Side-chain swaps in a nanobody against a Rotaria NHL repeat-containing protein

The starting design is a 123-residue nanobody (VHH), modelled with all three of its complementarity-determining regions (CDRs) against an NHL repeat-containing protein from Rotaria. All structures and outcomes here are computed, and none is measured.

Target sequence: MFICDHNNKRVQRWLKNDTHGQTIIANISCWGLAMDKEGSLHVSDNEHRVTKWPSSQIVAGGHGQGPALNQLGQPVHLFVDEHKSVFVADALHNRVMQWPLGAKEGILVAGANEVDSTVDYLNSPTAVIVDHMGTIYVADYNNHRIVRWFNGSTSGHVIMAEQGVGIGIPQVPYPYDLAFDRQGNLYVTELLNSRIRMFPIDKISCVKRTCQKFVIS

Starting design: QLQLQESGPGLVKPSETLSLTCTVSGGPILGILIIDSWIRQPPGKGLEWIGHINYTRRTIYNPSLENRVTISVDTSKNQFSLKLSSVTAADTAVYYCARHEAYSPSSPGTYYRGQGTLVTVSS

Structure prediction before any mutation:
């Protein structure tokens, strides 16, 4: 298990039965951690970048804080897909950026910032995960919601999950982490209550043939 | 080490504004995974949440108090503040500042609370 110890400016590894962690990265004001399939650790930090370890190579951002395609502003959570693309929740600029392997600049994949658009916009997105169909799930922290972007879609959709017993769509206050279990249930961590909530997203309106991009593992 | 310390007048007259400040030391006042809150405990009663503020300065208040409460941040002093207007004897309580904080998306949240300060509303 890897832990970002932000206040001590380090990343630690904890093995099963450890009584203390091993520092594997020092002098880093980290935020998010993601492991690629080959065991390389990706870290977002307060230098507005994502670095790959152990090589310490910059793989996203690293050109100062800003809204340019080669910049990030407060990267929080990240996700690394099977192709080693890095998806970054760029919280200050209300967007999710994708950095393909070896790319010098990112691609906007969520968070339309169009002045003349009525499409959903993000507010301080803090987490991103991508399923094997390429569907992007975003924790839209300051809007208290989860947004889903289907692969190839130009707009997001607010995910509304039933809580099971005859009630409407739940509110999710300050979602800051996202994960799937093996059954495809979405788990959402809420900062204010230190609580994990589960949403069975396989029930979202979807025709069987058009849902082949949405997989429950 | 993060510390939260309340300060302000211990006595407030009815109909006036209660004004408290929380000084944060050992850490930043603002951060994406930081929520700073005010809570209170009236004599002989449980804790009551007043409201909170996040790093974008967006606030959420207890609906029972929202017409009278303002929470704000002063980054130059590393402080956040509570103002509660038109106070009555029912507002007599120990007032606490508090923080929910996480250091990364994958880490558990941590809760910090100040020592509290008694505010008495009396003629």
């Amino acid at each position: 298990m890897f832990i970002c110890d932000h206040n001590n400016k380090r990343v630690q590894r904890w093995l099963k039965n450890d009584t203390h962690g091993q520092t594997i990265i020092a002098n880093i004001s980290c935020w998010g951690l993601a492991m690629d399939k080959e065991g390389s650790l990706h870290v977002s930090d307060n230098e507005h970048r994502v670095t790959k370890w152990p090589s310490s190579q910059i793989v996203a951002g690293g050109h100062g804080q800003g809204p340019a395609l080669n910049q990030l502003g407060q990267p929080v959570h990240l996700f690394v897909d099977e192709h080693k693309s890095v998806f970054v929740a760029d919280a200050l600029h209300n967007r999710v950026m994708q950095w393909p392997l070896g790319a010098k600049e990112g691609i906007l994949v969520a968070g339309a910032n169009e002045v003349d658009s009525t499409v959903d916009y993000l507010n301080s997105p803090t987490a991103v995960i991508v399923d094997h169909m390429g569907t992007i799930y975003v924790a839209d922290y300051n809007n208290h919601r989860i947004v889903r972007w289907f692969n190839g879609s130009t707009s997001g959709h607010v995910i509304m999950a039933e809580q099971g017993v005859g009630i409407g769509i739940p509110q999710v206050p300050y979602p800051y982490d996202l994960a799937f279990d093996r059954q495809g249930n979405l788990y959402v961590t809420e900062l204010l209550n230190s609580r994990i909530r589960m949403f069975p997203i396989d029930k979202i309106s979807c025709v069987k043939r058009t849902c082949q991009k949405f997989v429950i593992s | 080490q993060l510390q939260l310390q309340e300060s302000g007048p211990g006595l407030v007259k009815p109909s006036e504004t209660l004004s408290l400040t929380c000084t944060v030391s050992g850490g930043p006042i603002l951060g994406i995974l930081i929520i700073d809150s005010w809570i209170r405990q009236p004599p002989g009663k449980g804790l009551e949440w007043i409201g909170h503020i996040n790093y974008t300065r967006r606030t959420i208040y207890n609906p029972s108090l929202e017409n009278r409460v303002t929470i704000s941040v002063d980054t130059s002093k590393n402080q956040f503040s509570l103002k509660l207007s038109s106070v009555t004897a029912a507002d007599t309580a120990v007032y606490y500042c508090a923080r929910h904080e996480a250091y990364s998306p994958s880490s558990p949240g941590t809760y910090y609370r100040g020592q509290g300060t008694l505010v008495t509303v009396s003629s």

Numbering is sequential along each chain and follows no antibody scheme. In CDR1, binder Ile32, Leu33 and Ile35 lie against a largely hydrophobic surface that includes target Trp31, Val76, Tyr141, Tyr174 and Tyr176. CDR2 hydrogen-bonds to target Ser124, Asn142 and Tyr174. CDR3 reaches from target Leu191 and Leu192 across to His6, Asn7 and His77. Each candidate is made from and compared with the reference, the best design so far, which is initially the starting design.

1. The N54M+E101Y variant, modelled with the target, is seemingly a weaker binder. In the reference, binder Asn54 hydrogen-bonds to target Asn142 and rests against Tyr174, while binder Glu101 only grazes the target. Methionine lacks the amide that makes this bond, a possible cost, but the candidate cannot be placed reliably and its contacts are unknown.

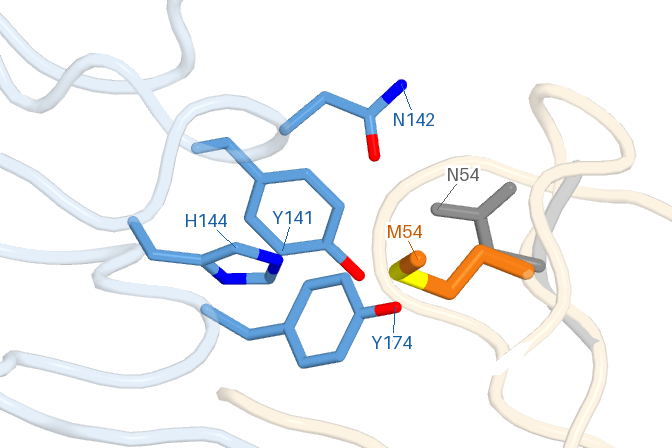
N54M laid onto the reference pose, with the old side chain gray, the new one orange, and target Tyr141, Asn142, His144 and Tyr174 blue. Only one of the repeated predictions is pictured each time, with dashes for its possible hydrogen bonds; the text goes by what most predictions agree on, which may be fewer bonds.

2. Under I60Y+Y103R, predicted affinity moves sharply upward. Binder Ile60 hardly reaches target His144, whereas Tyr60 lies against it and hydrogen-bonds to it. Binder Arg103 gives up the old tyrosine's packing with target His6 and Asn7 and its bond to Asn7. The longer reach and hydroxyl of Tyr60 plausibly explain the gain, although neither swap is tested alone. This candidate becomes the reference.

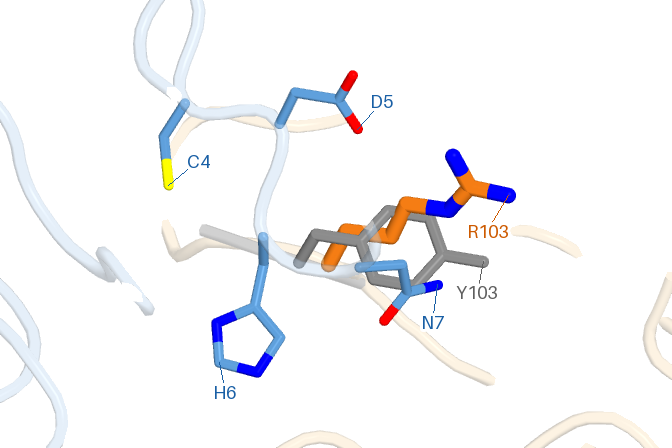
Y103R beside target Cys4, Asp5, His6 and Asn7.

3. The N54V+S104L variant is predicted to lose a great deal of affinity. Binder Val54 still touches target Tyr174 but lacks the asparagine's hydrogen bonds to it and to Asn142. Binder Thr56, Arg58 and Tyr60 lose their bonds too, suggesting that Asn54 supports a wider polar network. Binder residue 104 shifts from target Cys4 to Ile3, and new bonding between binder Ser106 and target Asp177 does not compensate.

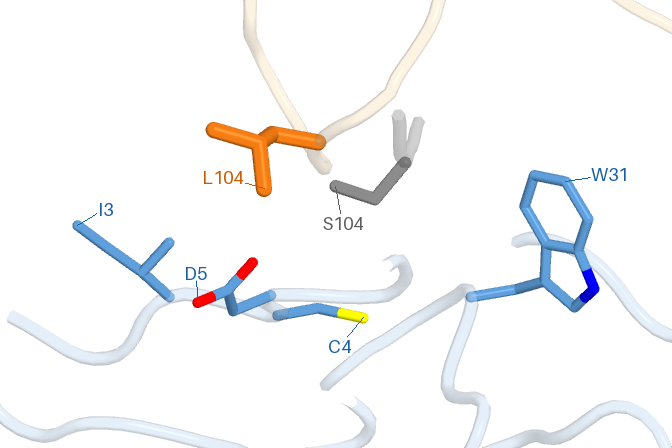
S104L beside target Ile3, Cys4, Asp5 and Trp31.

4. Modelled in the complex, H100T+R103E appears to bind more strongly. Binder Thr100 keeps the histidine's contact with target Leu191 but not Leu192. Binder Glu103 replaces a scarcely engaged arginine, settling against target Asn7 and hydrogen-bonding to it. That attachment may outweigh repulsion from nearby target Asp5, though the threonine could also contribute. Both swaps are carried forward.

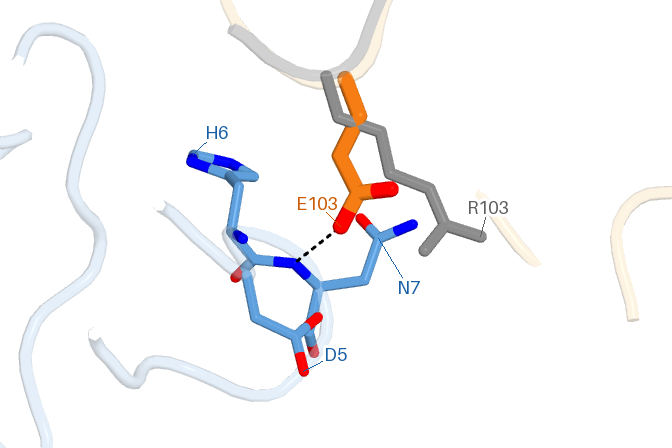
R103E beside target Asp5, His6 and Asn7.

5. Under Y55H+E103Q, computed affinity rises. Binder His55 retains the hydrogen bond to target Ser124, while its smaller ring rests on Tyr141 and Asn142 instead of the serine. Binder Gln103 stays against target Asn7, now bonding to its backbone, and removes the like charge near Asp5. Either change could help, and the gain comes despite a lost bond from the binder Ile32 backbone to target Tyr141. This candidate is the new reference.

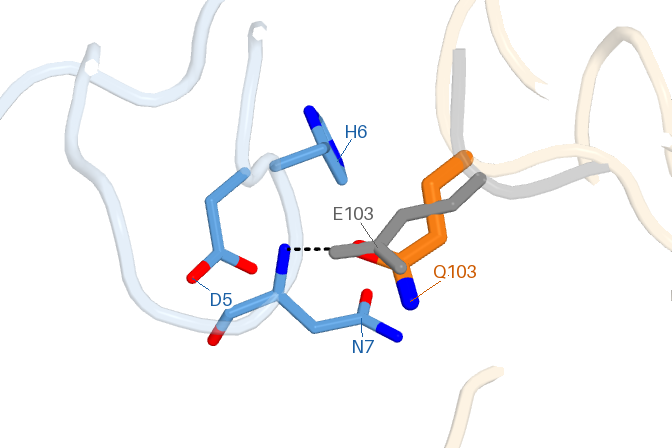
E103Q beside target Asp5, His6 and Asn7.

6. The I35L+Y60E variant loses predicted affinity. Binder Leu35 keeps the isoleucine's contacts with target Tyr174 and Leu192 and adds Leu191. Binder Glu60 still hydrogen-bonds to target His144 but lacks the tyrosine's packing, and binder His55 slips off target Asn142. A hydrogen bond alone may be too little at position 60, although the altered branching at 35 could also matter.

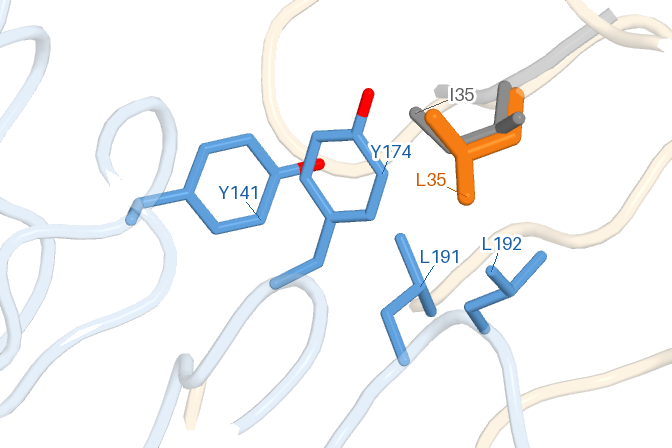
I35L beside target Tyr141, Tyr174, Leu191 and Leu192.

7. The modelled L33S+I35M variant is seemingly a far weaker binder. Binder Leu33 spans target Trp31, Tyr141 and Tyr176, whereas serine reaches only Tyr176. Binder Met35 keeps target Tyr174 and trades Leu192 for Tyr141, and binder residues 103 to 105 lose some packing. A small polar side chain at 33 probably covers this aromatic patch poorly.

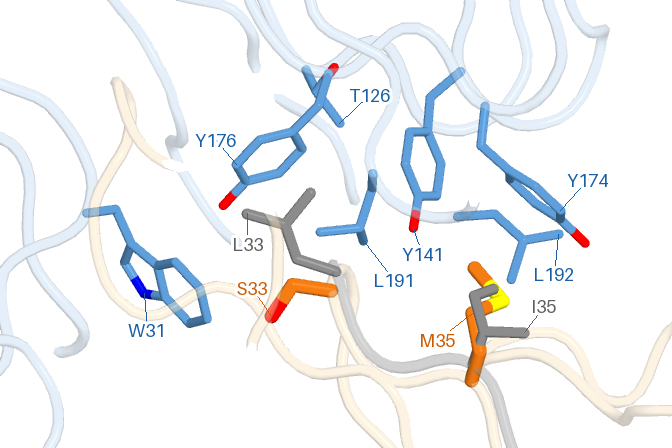
L33S+I35M among target Trp31, Tyr141, Tyr174, Tyr176 and Leu192.

8. Under H52Q+T100L, expected affinity falls steeply. Binder His52 lies against target Tyr174 and hydrogen-bonds to it, while glutamine merely brushes it. Binder Leu100 adds target Leu192 to the threonine's contact with Leu191. The likelier cause is loss of the histidine ring, which offers a flat surface and a polar group together.

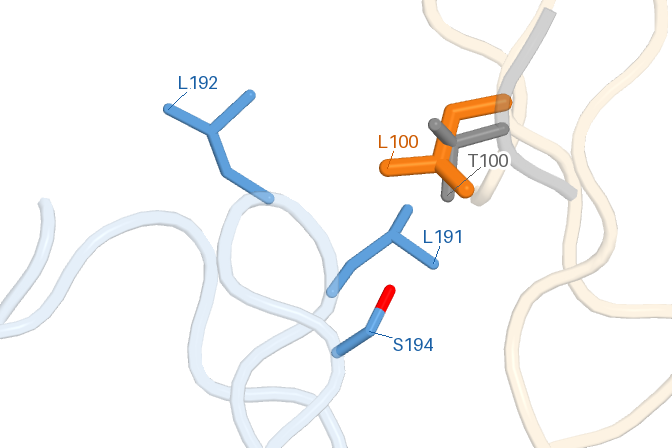
T100L beside target Leu191, Leu192 and Ser194.

9. The I32Y+Y60F variant suffers a large predicted loss of affinity. Relative to isoleucine, binder Tyr32 gains target Ala91 but leaves Gln74 and Tyr141. Binder Phe60 stays against target His144 without the hydroxyl needed to bond to it, and binder His55 loses contact with target Asn142. A poorly fitting ring at 32, the missing hydroxyl, or both may be responsible.

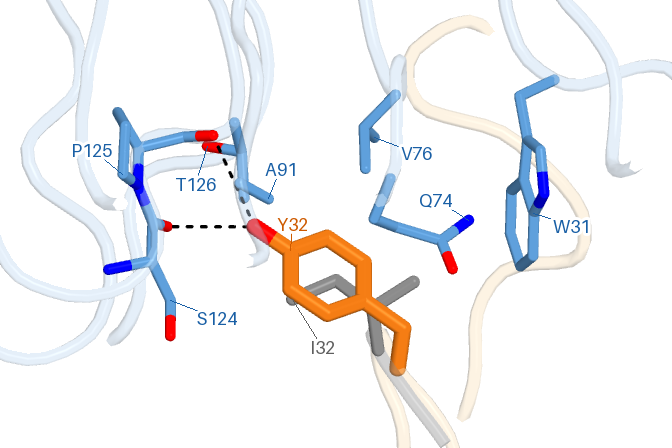
I32Y beside target Trp31, Gln74, Val76, Ala91 and Thr126.

10. Modelled with the target, Y60T+G109Y appears to bind more weakly. Binder Thr60 loses both the packing and the bond with target His144, presumably because it is too short. Binder Tyr109 meets and hydrogen-bonds to target Ser194, but the glycine's backbone bond to target Tyr176 disappears. The new contacts, including a bond from binder Ser106 to target His77, seem not to repay these losses.

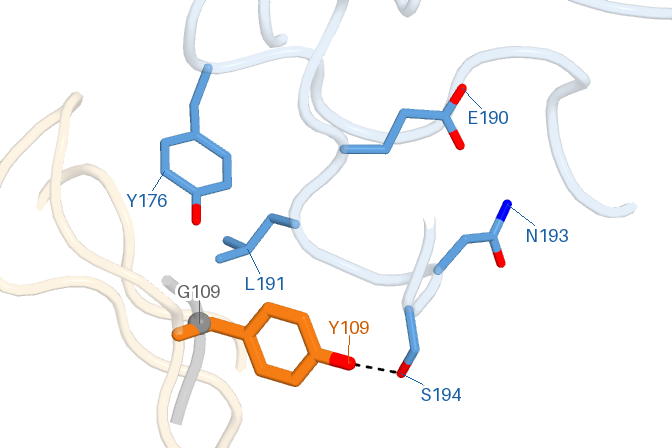
G109Y beside target Tyr176, Glu190, Leu191, Asn193 and Ser194.

11. Under H55G+Q103Y, predicted affinity moves far downward. Without a side chain, binder residue 55 has no lasting contact with target Ser124, Tyr141 or Asn142. Binder Tyr103 loses the glutamine's hold on target Asn7, and binder Ile32 leaves target Trp31 and Thr126. Tyrosine at 103 does engage Asn7 in the starting design, so its fit probably depends on the surrounding residues.

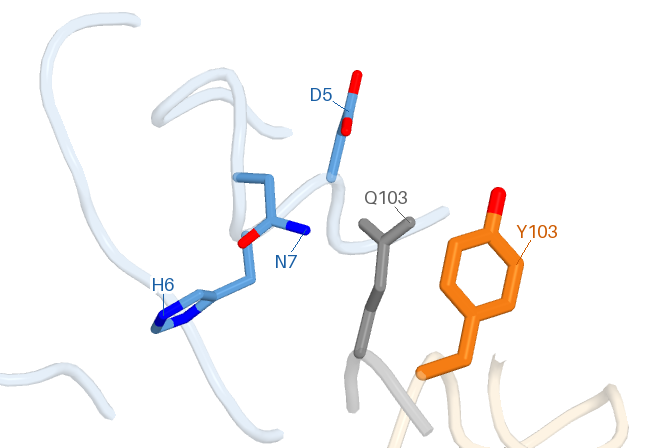
Q103Y beside target Asp5, His6 and Asn7.

12. The L33W+P105W variant loses much of its computed affinity. Binder Trp33 exchanges the leucine's contact with target Trp31 for Thr126. Binder Trp105 bonds to the backbones of target Trp31 and Val76 but forfeits the proline's packing against those residues. Binder Ile32, Gln103 and Ser104 also shed contacts, suggesting that the bulky rings unsettle their neighbours.

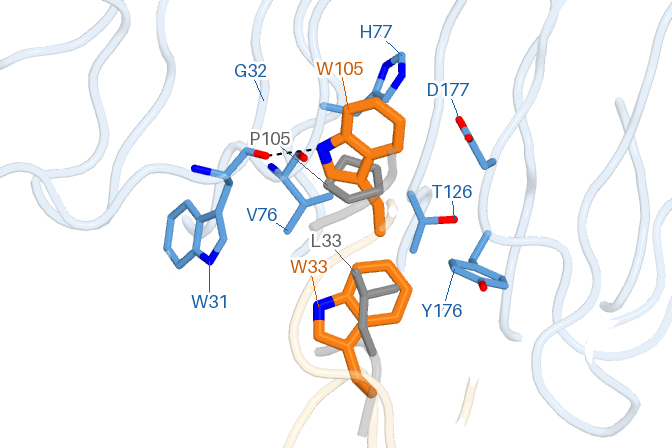
L33W+P105W among target Trp31, Val76, His77, Thr126 and Tyr176.

13. The modelled T56S+Q103E variant is seemingly no different as a binder. Binder Ser56 preserves the threonine's hydrogen bond to target Asn142. Binder Glu103, like glutamine, touches and bonds to target Asn7, though it brings negative charge near Asp5. Both swaps appear tolerable because the partners are kept, unless opposing effects cancel. The reference is unchanged.

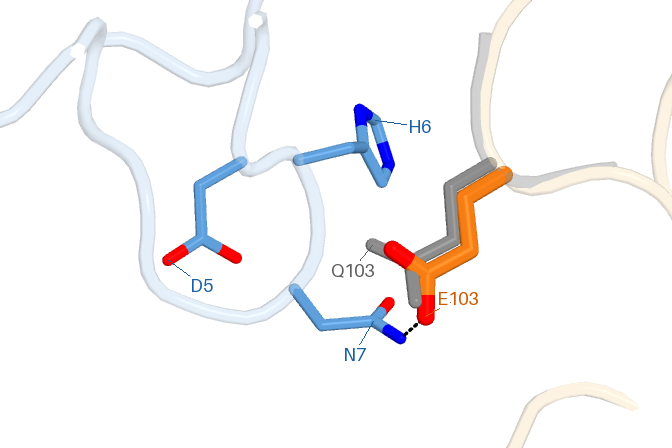
Q103E beside target Asp5, His6 and Asn7.

14. Under H55Y+T56S, predicted affinity declines. Binder Tyr55 keeps the bond to target Ser124 and the contact with Tyr141, but lacks the histidine's packing against Asn142. Binder Ser56 again bonds to target Asn142. Since T56S also appears in the neutral candidate 13, the comparison points to a better fit for the smaller histidine ring, without strictly isolating it.

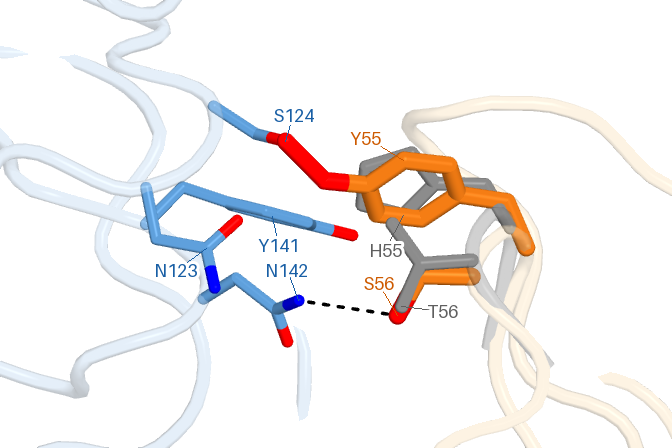
H55Y+T56S beside target Asn123, Ser124, Tyr141 and Asn142.

15. The S104I+P105I variant is expected to lose affinity. Binder Ile104 touches target Cys4 as the serine does. Binder Ile105 keeps target Val76 and His77 and adds Asp177, but loses the proline's contacts with Trp31 and Gly32. The compact proline ring may suit this spot better, and may also help hold the loop in shape.

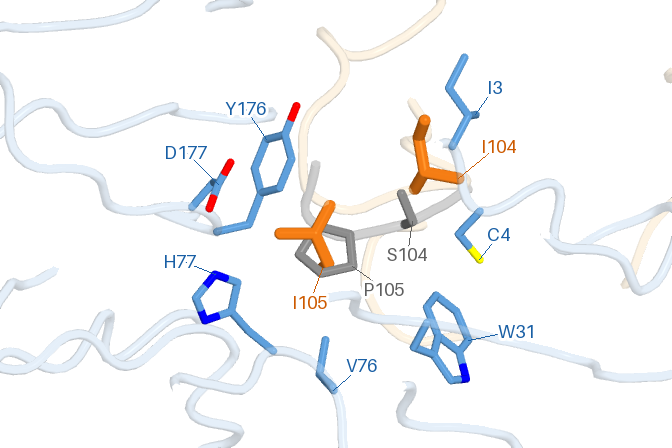
S104I+P105I among target Cys4, Trp31, Val76, His77 and Asp177.

16. Modelled in the complex, H52L+S107F seems a weaker binder. Binder Leu52 touches target Ile169 in place of the histidine's bond and packing with Tyr174, and binder Asn54 also stops resting against that tyrosine. Binder residue 107 keeps its backbone bond to target Tyr176, so the looser hold on Tyr174 is the more plausible cause.

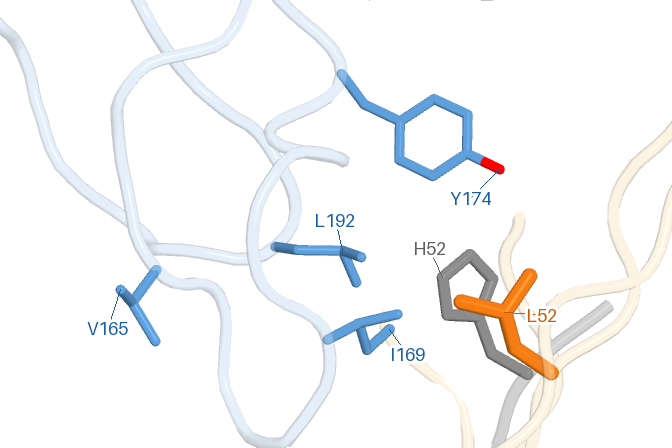
H52L beside target Val165, Ile169, Tyr174 and Leu192.

17. Under I35T+P108E, computed affinity drops sharply. In the reference, binder Ile35 sits against target Tyr174 and Leu192, while binder Pro108 only skims target Tyr176. The candidate has no dependable placement, so new contacts cannot explain the result. Reduced hydrophobic surface at 35 and a more flexible CDR3 are both possibilities.

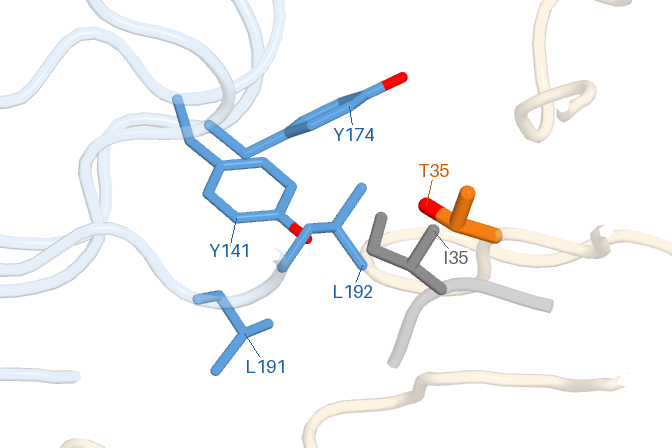
I35T laid onto the reference pose, beside target Tyr141, Tyr174, Leu191 and Leu192.

The best design overall is candidate 5, which differs from the start by Y55H+I60Y+H100T+Y103Q. It is predicted to bind far better than the starting design, and its interface is modelled with confidence.

Final design: QLQLQESGPGLVKPSETLSLTCTVSGGPILGILIIDSWIRQPPGKGLEWIGHINHTRRTYYNPSLENRVTISVDTSKNQFSLKLSSVTAADTAVYYCARTEAQSPSSPGTYYRGQGTLVTVSS

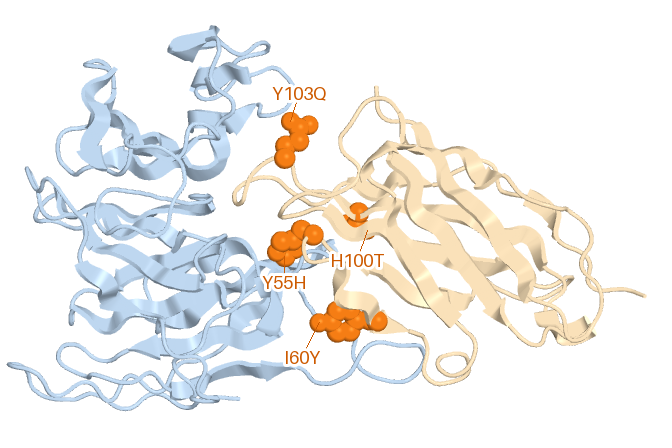
The whole final complex, with the target pale blue, the binder pale orange, and side chains that differ from the start as orange spheres.

Because every candidate pairs two swaps, preferences at individual positions are inferences. In CDR1, the predictions favor medium-sized aliphatic side chains, Ile32, Leu33 and Ile35, over the surface around target Trp31, Tyr141, Tyr174 and Tyr176. In CDR2, they favor side chains that both pack and hydrogen-bond: His52 and Asn54 at target Tyr174, His55 between target Ser124 and Asn142, and Tyr60 at target His144. Binder Arg58 and a small hydroxyl-bearing residue at 56 add bonds to target Asn142.

In CDR3, the predictions favor Thr100 beside target Leu191, glutamine or perhaps glutamate at 103 against target Asn7, and Pro105 against target Trp31, Gly32, Val76 and His77, with the loop's backbone bonded to target Tyr176. They disfavor large aromatic rings in place of binder Ile32, Leu33 or Pro105, small polar residues at 33 or 35, and swaps that strip packing or hydrogen bonds from CDR2. New contacts elsewhere do not make up for such losses in these models.